Student: What is the target?

Tutor: An HPt domain-containing protein from Rhodocyclales bacteria, possibly just one domain of it. The binder is a 67-residue minibinder.

Student: Here are the starting sequences.

Target: MADIPEHELEETRAALAPTLEATAAILPWVATPRKARFDPKLNERWIAANKRLAAAWSERHGDGSDNIRPAVFGLYTIAIETADANCLRLGEALASAADRLEDDALSPRLIAAMSAAIECLSEADGLEHPAFPERADHFAGRLEACAKATKSDERSAVLDQLFVDEASEQIQLMHDALATLPPDAYALTTEALKLAQQAELLEIWGVMHLARQLSECITRNAADLDNAAVRMEIQNRLEALSTTVATVNR

Binder: MRFTFRGLGRIERRLRKILALLSQPERKHAGKSFSELSPRDRRRYIYLRQRLEHNSRRYRRFRRALR

The predicted pose of the binder on its target:
């Protein structure tokens, strides 16, 4: 007894396949000459950074613990180069998680979320994996939930904090340069000009003007930096600059 | 340059802050050219890119010195 021959079943499926293929023909609009979304070299760097993070994470209880933050930073700098919102969100979430684990290493939920994200990132296709956008968004969301989302800060306030933090370091470098024997005029002038340019970009006019005036003072007195009166004037200008920087995010 | 683990952690937190500030404008301004940004937003972007490069070099030097 011949049940329906196999080739007749296949012919029946083949006859129906154009209808199914026609509904799936929307796929040609998806499959039309799609180019890679990212530079292949950028994706190679992403995959390599993922491997470094996975290695650091697997050794987090020993020598690898000091490598987790560097690995996350490496990923985040690549995420910036992609200009991809999912990569950026994931990079920030990983960075926040790494900071939290440094403060509270016994957060099992956060550890599980990190482990899952890192395992997902270990896939061979990297940025070009078809599910990457959805997975990046998913794991970023998990990490954010574990970290209790911070309310959106005023961008200007956060930017001012960044400026003040670095400006304070630069002012200390200038104090140190003045205290060397002989005083380091090049270091003094260089740091003063850098600070003036940074302040100009942020429209922090008081700091910009004081830093420029300091640079001009150093340049005018470059041959006399070991003179006590000149050194006192520069010290007074550094103190005025320090005071003004401190008021930026009062 | 200070050669301490606290100094390395400070640079890392600073870099994370820089990257967070950069990512917010890019999500909000996706598809916009640099010339379509306000002068203030362009200056802030330049500032953040310069801080990113500067602190990235410091971070790598710190990591190498601590090995």
């Amino acid at each position: 007894m011949a049940d329906i021959p196999e080739h007749e079943l296949e012919e029946t499926r083949a006859a129906l396949a154009p209808t199914l293929e026609a509904t799936a023909a929307i796929l040609p609009w998806v499959a039309t000459p799609r180019k890679a979304r990212f530079d292949p070299k950028l994706n190679e760097r992403w995959i390599a950074a993922n491997k470094r993070l996975a290695a650091a994470w697997s050794e987090r209880h020993g020598d690898g613990s000091d490598n987790i933050r560097p690995a996350v930073f490496g990923l985040y700098t690549i995420a910036i180069e992609t200009a991809d919102a999912n990569c950026l969100r994931l990079g920030e979430a990983l960075a926040s998680a790494a900071d939290r684990l440094e403060d509270d290493a016994l957060s099992p939920r956060l550890i599980a979320a990190m482990s899952a994200a890192i395992e997902c990132l270990s896939e061979a296709d990297g940025l070009e994996h078809p599910a990457f956008p959805e997975r990046a968004d998913h794991f970023a969301g998990r990490l954010e939930a574990c970290a209790k989302a911070t309310k959106s800060d005023e961008r200007s306030a956060v930017l001012d904090q960044l400026f003040v933090d670095e400006a304070s370091e630069q002012i200390q470098l200038m104090h140190d340069a003045l205290a060397t024997l002989p005083p380091d005029a090049y270091a003094l002038t260089t740091e003063a000009l850098k600070l003036a340019q940074q302040a100009e970009l942020l429209e922090i006019w008081g700091v910009m003007h004081l830093a420029r005036q300091l640079s001009e003072c150093i340049t005018r007195n470059a041959a006399d930096l070991d003179n006590a009166a000149v050194r006192m004037e520069i010290q007074n200008r550094l103190e005025a600059l320090s005071t003004t920087v401190a008021t930026v995010n009062r | 340059m200070r050669f301490t683990f606290r100094g390395l952690g400070r640079i890392e937190r600073r870099l994370r802050k820089i990257l967070a500030l950069l990512s917010q404008p890019e999500r909000k301004h996706a598809g916009k050219s640099f010339s379509e940004l306000s002068p203030r937003d362009r200056r802030r972007y330049i500032y953040l890119r310069q801080r990113l490069e500067h602190n990235s070099r410091r971070y790598r030097r710190f990591r190498r010195a601590l090995r």

What is the site like?

Tutor: It is largely helical. The target offers hydrophobic Leu159, Leu162, Phe163, Leu201 and Leu202, bordered by acidic Glu166, Glu169 and Glu203 and a loop bearing Arg155. All structures and binding outcomes here come from a model, and none is measured. Edited residues are always the binder's, and the partners they touch are the target's.

Student: The first mutant has tyrosine in place of Arg14, leucine in place of Arg16 and glutamine in place of Arg63. Arg14 lies against Leu162 and Glu166 and forms salt bridges with Asp165 and Glu169; Arg16 pairs with Asp99; Arg63 grazes Asn67 and Pro70. What happens?

Tutor: Predicted affinity falls. Tyr14 hydrogen-bonds to Glu169, Leu16 meets Phe73 and Tyr76, and Gln63 has no lasting partner. These neutral contacts probably fail to repay the lost salt bridges.

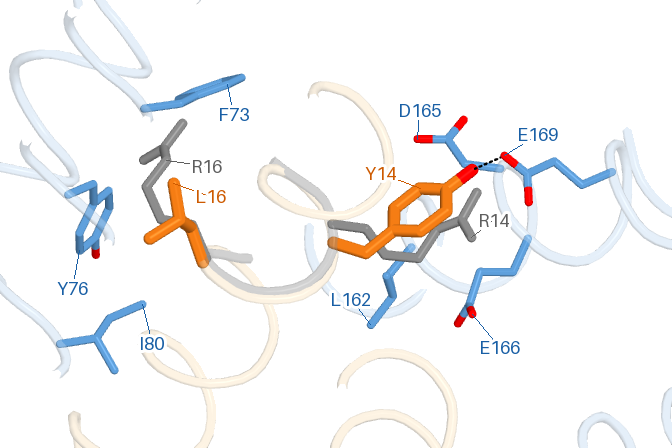
Tyrosine in place of Arg14 and leucine in place of Arg16 near target Phe73, Tyr76 and Glu169, with old side chains gray, new ones orange and target residues blue. The close-ups each come from a single predicted structure, whose polar contacts are dashed; the description keeps to bonds found in a majority of the models.

Student: Back on the starting design, what about isoleucine in place of Arg14, threonine in place of Ala20 and phenylalanine in place of Leu48? Ala20 skims Tyr76 and Glu92, and Leu48 rests against Leu159.

Tutor: This comes out far behind in the prediction. Ile14 retains Leu162 and Glu166 but cannot form salt bridges, Thr20 meets Val158, and Phe48 only grazes Arg155 and Leu159. Lost charge pairing and a poorly fitting ring could both contribute.

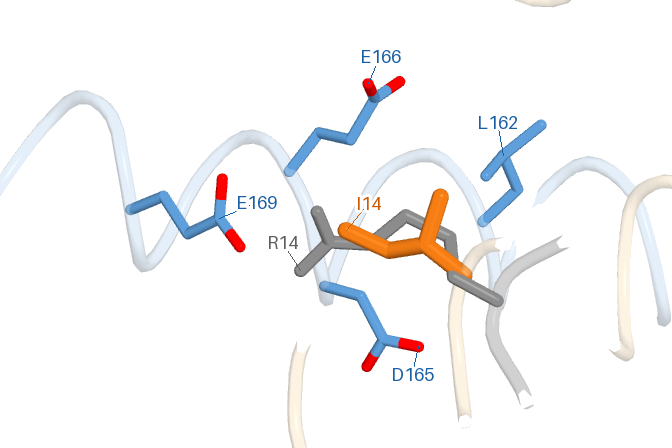
Isoleucine in place of Arg14, with target Leu162, Asp165, Glu166 and Glu169.

Student: Take valine in place of Leu15, tryptophan in place of Gln24 and tryptophan in place of Arg44. Leu15 touches Phe73, Gln24 hydrogen-bonds to Arg155, and Arg44 hydrogen-bonds to Ser156 and touches Leu159.

Tutor: The combination is predicted to weaken binding. Val15 leaves Phe73, both tryptophans lean on Arg155, and Trp44 also reaches Leu159 and Leu202. The added bulk apparently does not make up for the lost hydrogen bonds and packing.

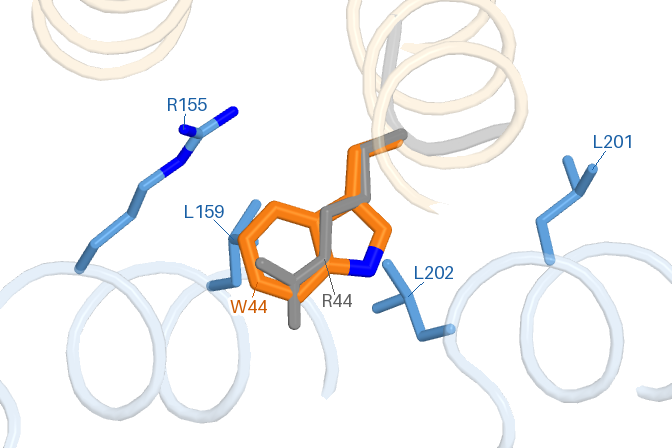
Tryptophan in place of Arg44, with target Arg155, Leu159 and Leu202.

Student: And phenylalanine in place of Leu15, Phe73's neighbor, with alanine in place of Arg63, at the fringe?

Tutor: Predicted affinity falls sharply. The binder repositions, and neither new residue holds a contact. Leucine may suit this starting arrangement better than a smaller or larger side chain, though the contacts hardly explain so large a drop.

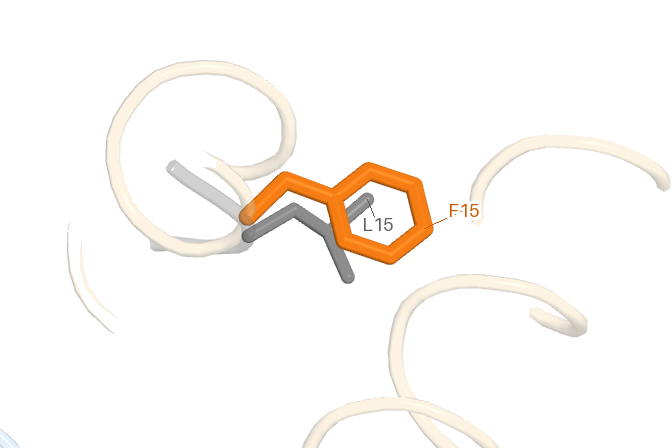
Phenylalanine in place of Leu15, with no target residue near enough to draw.

Student: How about isoleucine in place of Ser23, which brushes Tyr76 and Leu88, and tyrosine in place of Arg49, which brushes Ile80?

Tutor: The mutant comes out behind in the prediction. Ile23 finds no partner, while Tyr49 hydrogen-bonds to the target's Arg13 and touches its Leu16. The binder's Lys17 loses Val158, so the new contacts may come at the expense of the original fit.

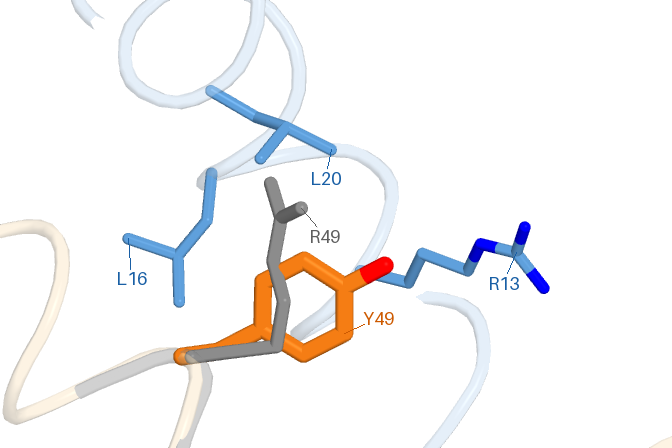
Tyrosine in place of Arg49, with target Arg13, Leu16 and Leu20.

Student: Next is asparagine in place of His29, which has no regular partner, and glutamine in place of Arg44, beside Ser156 and Leu159.

Tutor: Predicted affinity rises, and this becomes the working design. Gln44 keeps Leu159 and hydrogen-bonds to Arg155, while the binder's Arg40 gains Glu203. A neutral polar group plausibly suits the positive Arg155 better than another arginine does. Asn29 makes no steady contact, but could contribute indirectly.

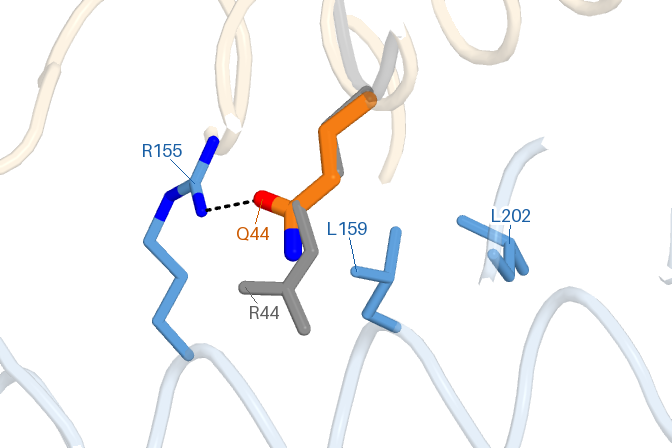
Glutamine in place of Arg44, with target Arg155, Leu159 and Leu202.

Student: On that design, consider tyrosine in place of Ile18, asparagine in place of Tyr47 and threonine in place of Arg51. Ile18 touches Leu162; Tyr47 nestles among Leu159, Leu162, Phe163, Gln198, Leu201 and Leu202; Arg51 pairs with Glu166 and touches Gln198.

Tutor: They are predicted to weaken binding greatly, and the binder cannot be placed reliably. Presumably asparagine is too small and polar for that hydrophobic pocket and threonine gives up the salt bridge, but the three effects cannot be separated.

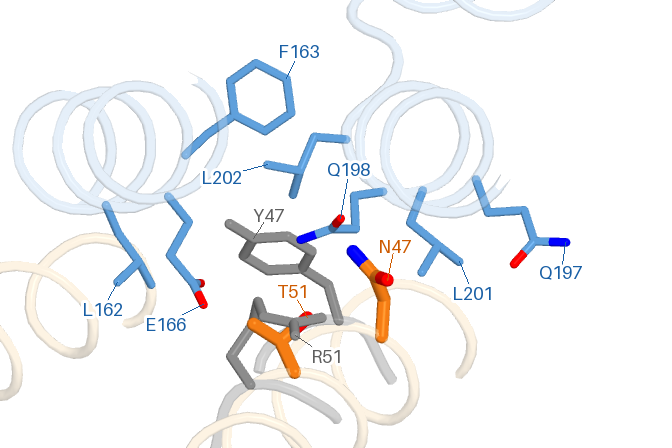
Asparagine in place of Tyr47 and threonine in place of Arg51, overlaid on the earlier pose near target Phe163, Glu166 and Leu201.

Student: What of arginine in place of Lys17, glutamate in place of Gln24 and leucine in place of Arg43? Lys17 touches Val158, Gln24 now just skims Arg155, and Arg43 lies along Leu201 and pairs with Glu203.

Tutor: Predicted affinity falls, with the binder docked differently. Arg17 keeps Val158 and Glu24 gains a salt bridge to Arg155. Leu43 keeps Leu201 but cannot pair with Glu203, which may be the costlier change.

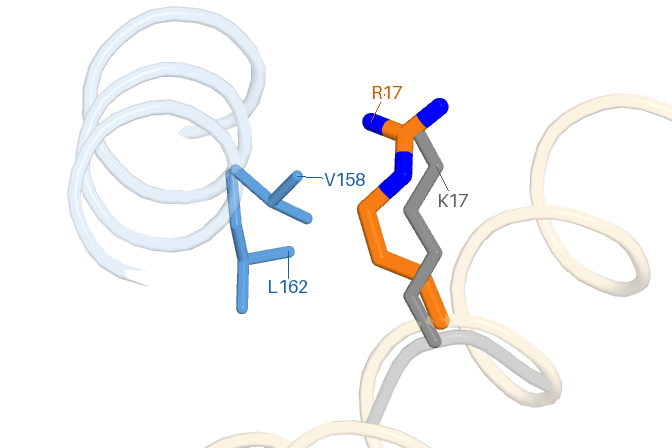
Arginine in place of Lys17, with target Val158 and Leu162.

Student: Suppose we put aspartate in place of Arg14, asparagine in place of Leu21 and serine in place of Leu48. Arg14 still pairs with Glu169, Leu21 covers Arg155, Val158 and Leu159, and Leu48 also meets Leu159.

Tutor: That lands far behind in the prediction, with no trustworthy placement. Aspartate would face an acidic patch, and the polar replacements would strip hydrophobic cover from Leu159. Either could be damaging.

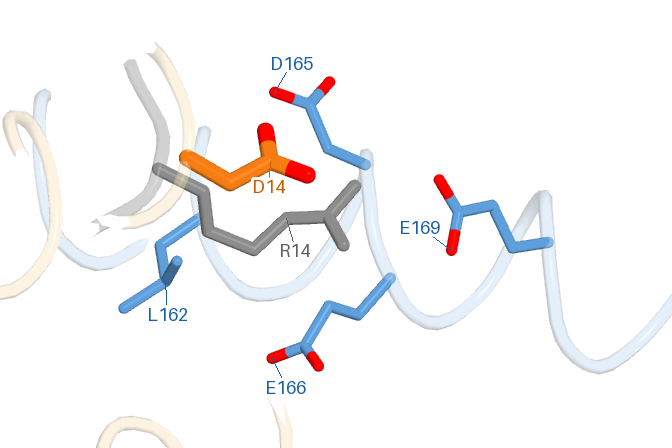
Aspartate in place of Arg14, overlaid on the earlier pose near target Asp165, Glu166 and Glu169.

Student: Then phenylalanine in place of Leu21, serine in place of Glu26 and phenylalanine in place of Arg43? Leu21 sits over Val158 and Leu159, Glu26 pairs with Arg155, and Arg43 with Glu203.

Tutor: These are predicted to weaken binding, and the binder adopts another orientation. Phe21 keeps leucine's partners, Ser26 still touches Arg155 and Phe43 touches Leu201. Both salt bridges vanish, however, which is a likely cost.

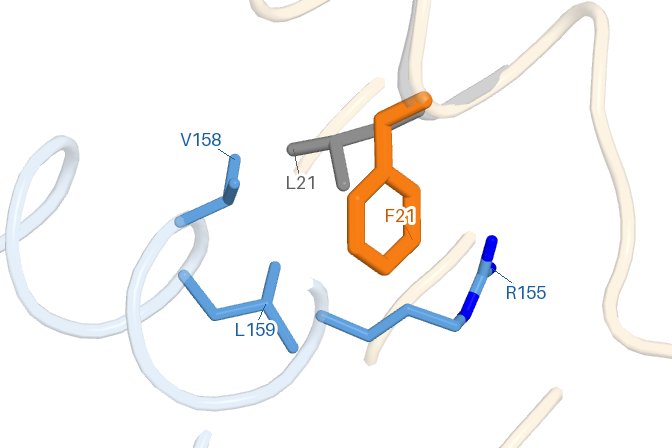
Phenylalanine in place of Leu21, with target Arg155, Val158 and Leu159.

Student: Now isoleucine in place of Pro25, threonine in place of Ser56 and glutamine in place of Tyr59. None of the old residues holds a contact in the working design.

Tutor: The mutant comes out ahead in the prediction and takes over as the working design. Only Ile25 gains a partner, Arg155. Elsewhere, the binder's Asp41 pairs with Arg155 and its Arg40 hydrogen-bonds to Ser156. Removing proline may steady the first helix, although no edit is tested alone.

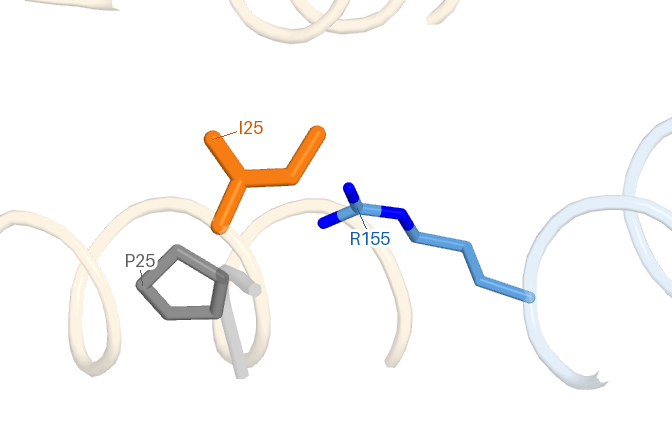
Isoleucine in place of Pro25, with target Arg155.

Student: What about tyrosine in place of Asp41, lysine in place of Arg43 and glutamate in place of Arg51? The old residues pair with Arg155, Glu203 and Glu166, respectively.

Tutor: Predicted affinity falls, and the docking changes. Lys43 preserves its salt bridge, but Tyr41 trades Arg155 for contact with Asp153. Glu51 hydrogen-bonds to Gln198 while sitting against Glu166, so repulsion probably replaces attraction there.

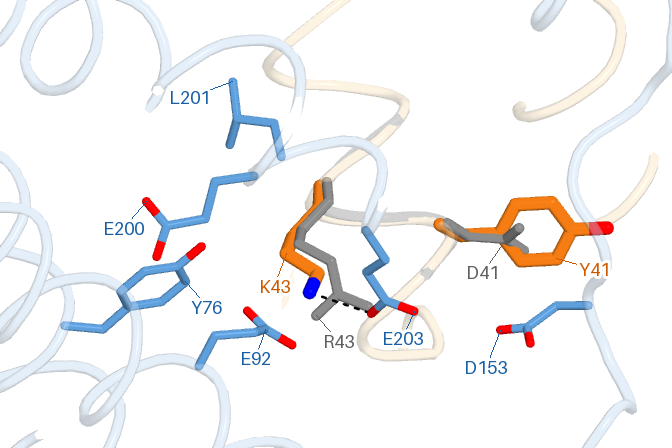
Lysine in place of Arg43 and tyrosine in place of Asp41, with target Asp153, Leu201 and Glu203.

Student: And glutamate in place of Gln24, lightly touching Arg155, with threonine in place of Ile46, against Leu201?

Tutor: Predicted affinity is essentially unchanged, so the working design stays. Glu24 pairs with Arg155 and Thr46 keeps Leu201. An exposed salt bridge may add little, or its gain may offset the smaller hydrophobic side chain.

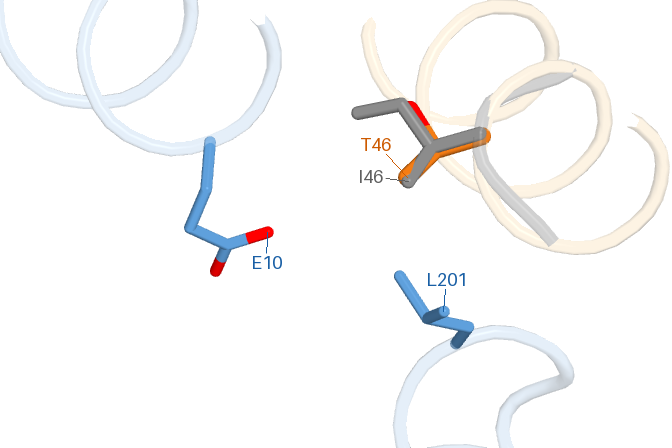
Threonine in place of Ile46, with target Glu10 and Leu201.

Student: Consider tryptophan in place of Phe5, valine in place of Lys17 and glutamine in place of Arg49. Lys17 now only grazes Val158, and the others have no stable partner.

Tutor: Together they are predicted to strengthen binding, giving a new working design. Gln49 meets Pro28, Val17 skims Thr77 and Val158, and Trp5 stays clear of the target. As the binder resettles, its Arg40 hydrogen-bonds to Asp153's backbone and its Ile25 moves from Arg155 to Trp29. Engaging that tryptophan's loop may help, but no single edit can be credited.

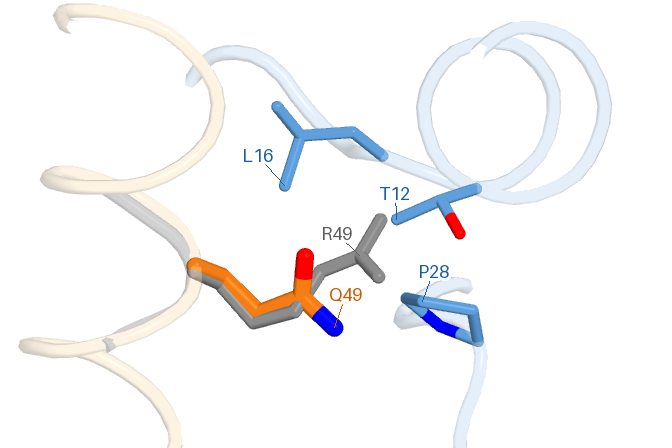
Glutamine in place of Arg49, with target Thr12, Leu16 and Pro28.

Student: What follows from isoleucine in place of Ser23, asparagine in place of Ile25 and lysine in place of Arg27? Ser23 is unpartnered, Ile25 rests against Trp29, and Arg27 brushes Arg34 and Asp84.

Tutor: This comes out behind in the prediction. None of the replacements keeps a contact. Losing isoleucine's hydrophobic fit against Trp29 is a plausible cause, though Ile23 also appears in an earlier mutant with lower predicted affinity.

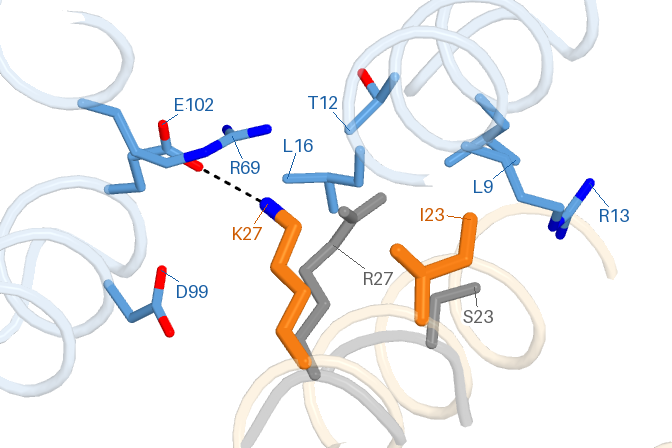
Lysine in place of Arg27 and isoleucine in place of Ser23, with target Arg13, Arg69 and Asp99.

Student: Take tyrosine in place of Arg14, arginine in place of Gln49 and proline in place of Leu52. Arg14 now pairs with Glu166 and Glu169, Gln49 touches Pro28, and Leu52 has no steady partner.

Tutor: Predicted affinity falls steeply. Tyr14 hydrogen-bonds to Glu166 but loses the salt bridges, Arg49 leaves Pro28, and the binder's Ile18 loses Leu162. Pro52 stays off the target, yet could distort the second helix.

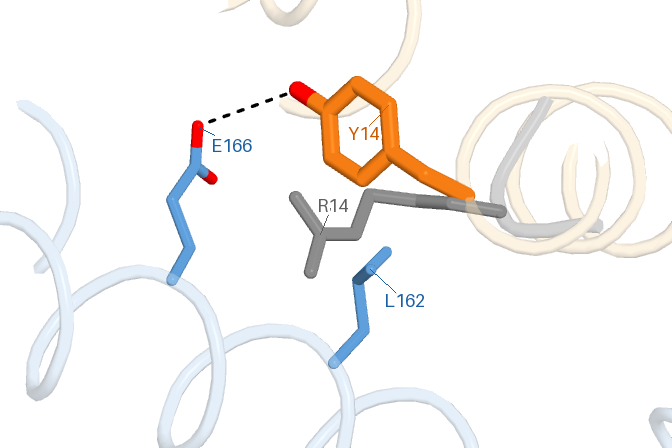
Tyrosine in place of Arg14, with target Leu162 and Glu166.

Student: How about isoleucine in place of Glu26, glutamine in place of Gly31 and glutamine in place of Leu48? Glu26 touches Trp29 and pairs with Arg34, Gly31 skims Ala31 from a loop, and Leu48 meets Leu159.

Tutor: They are predicted to weaken binding severely, leaving no dependable model of the complex. A lost salt bridge, a less flexible loop and a polar group against Leu159 are all possible reasons.

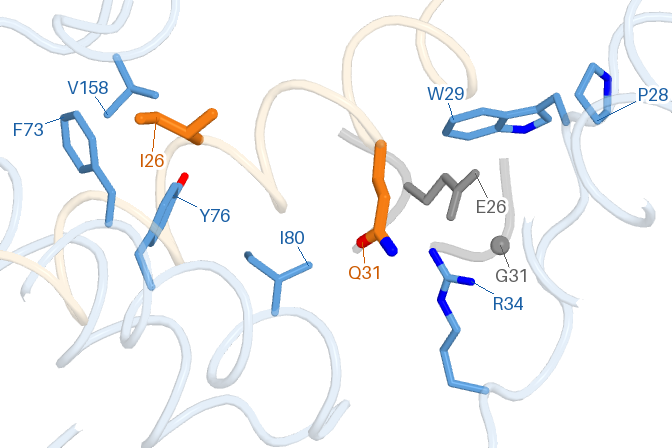
Isoleucine in place of Glu26 and glutamine in place of Gly31, overlaid on the earlier pose near target Pro28, Trp29 and Arg34.

Student: Which design is best overall?

Tutor: The working design, which adds Trp5, Val17, Ile25, Asn29, Gln44, Gln49, Thr56 and Gln59 to the start. It comes out far ahead in the prediction, with a confidently modelled interface.

Its sequence is: MRFTWRGLGRIERRLRVILALLSQIERKNAGKSFSELSPRDRRQYIYLQQRLEHNTRRQRRFRRALR

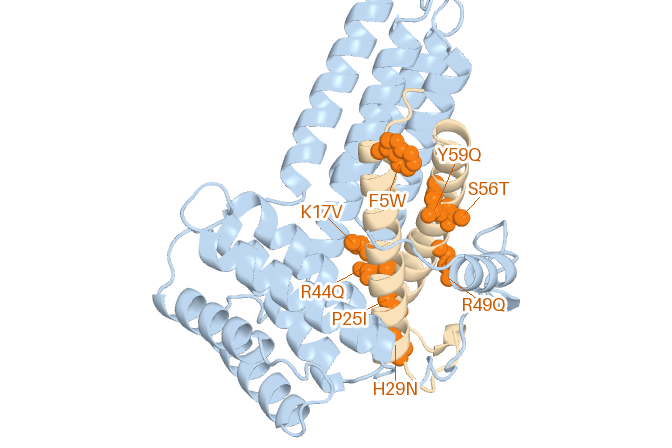
The final complex, with the target pale blue, the binder pale orange and side chains that differ from the start as orange spheres.

Student: So what does this target want from a binder?

Tutor: The predictions favor a hydrophobic center: aromatic Tyr47 among the target's Leu159, Phe163, Leu201 and Leu202, with aliphatic Ile18, Leu21 and Leu48 covering its Val158, Leu159 and Leu162. Around that, they favor positive charge, with the binder's Arg14, Arg51 and Arg58 facing Glu166 and Glu169, and its Arg40 and Arg43 facing Glu203. Neutral glutamine suits binder positions 44 and 49. At the other edge, the binder's Ile25, Phe34, Leu37 and Tyr45 gather around the target's Trp29, while its Glu26 pairs with Arg34.

Because edits come in groups, each preference is an inference. Still, the predictions argue against removing Arg14's charge, placing acids opposite Glu166 and Glu169, putting polar side chains in the hydrophobic center, swapping Leu48 for a bulky ring, or introducing proline into the second helix.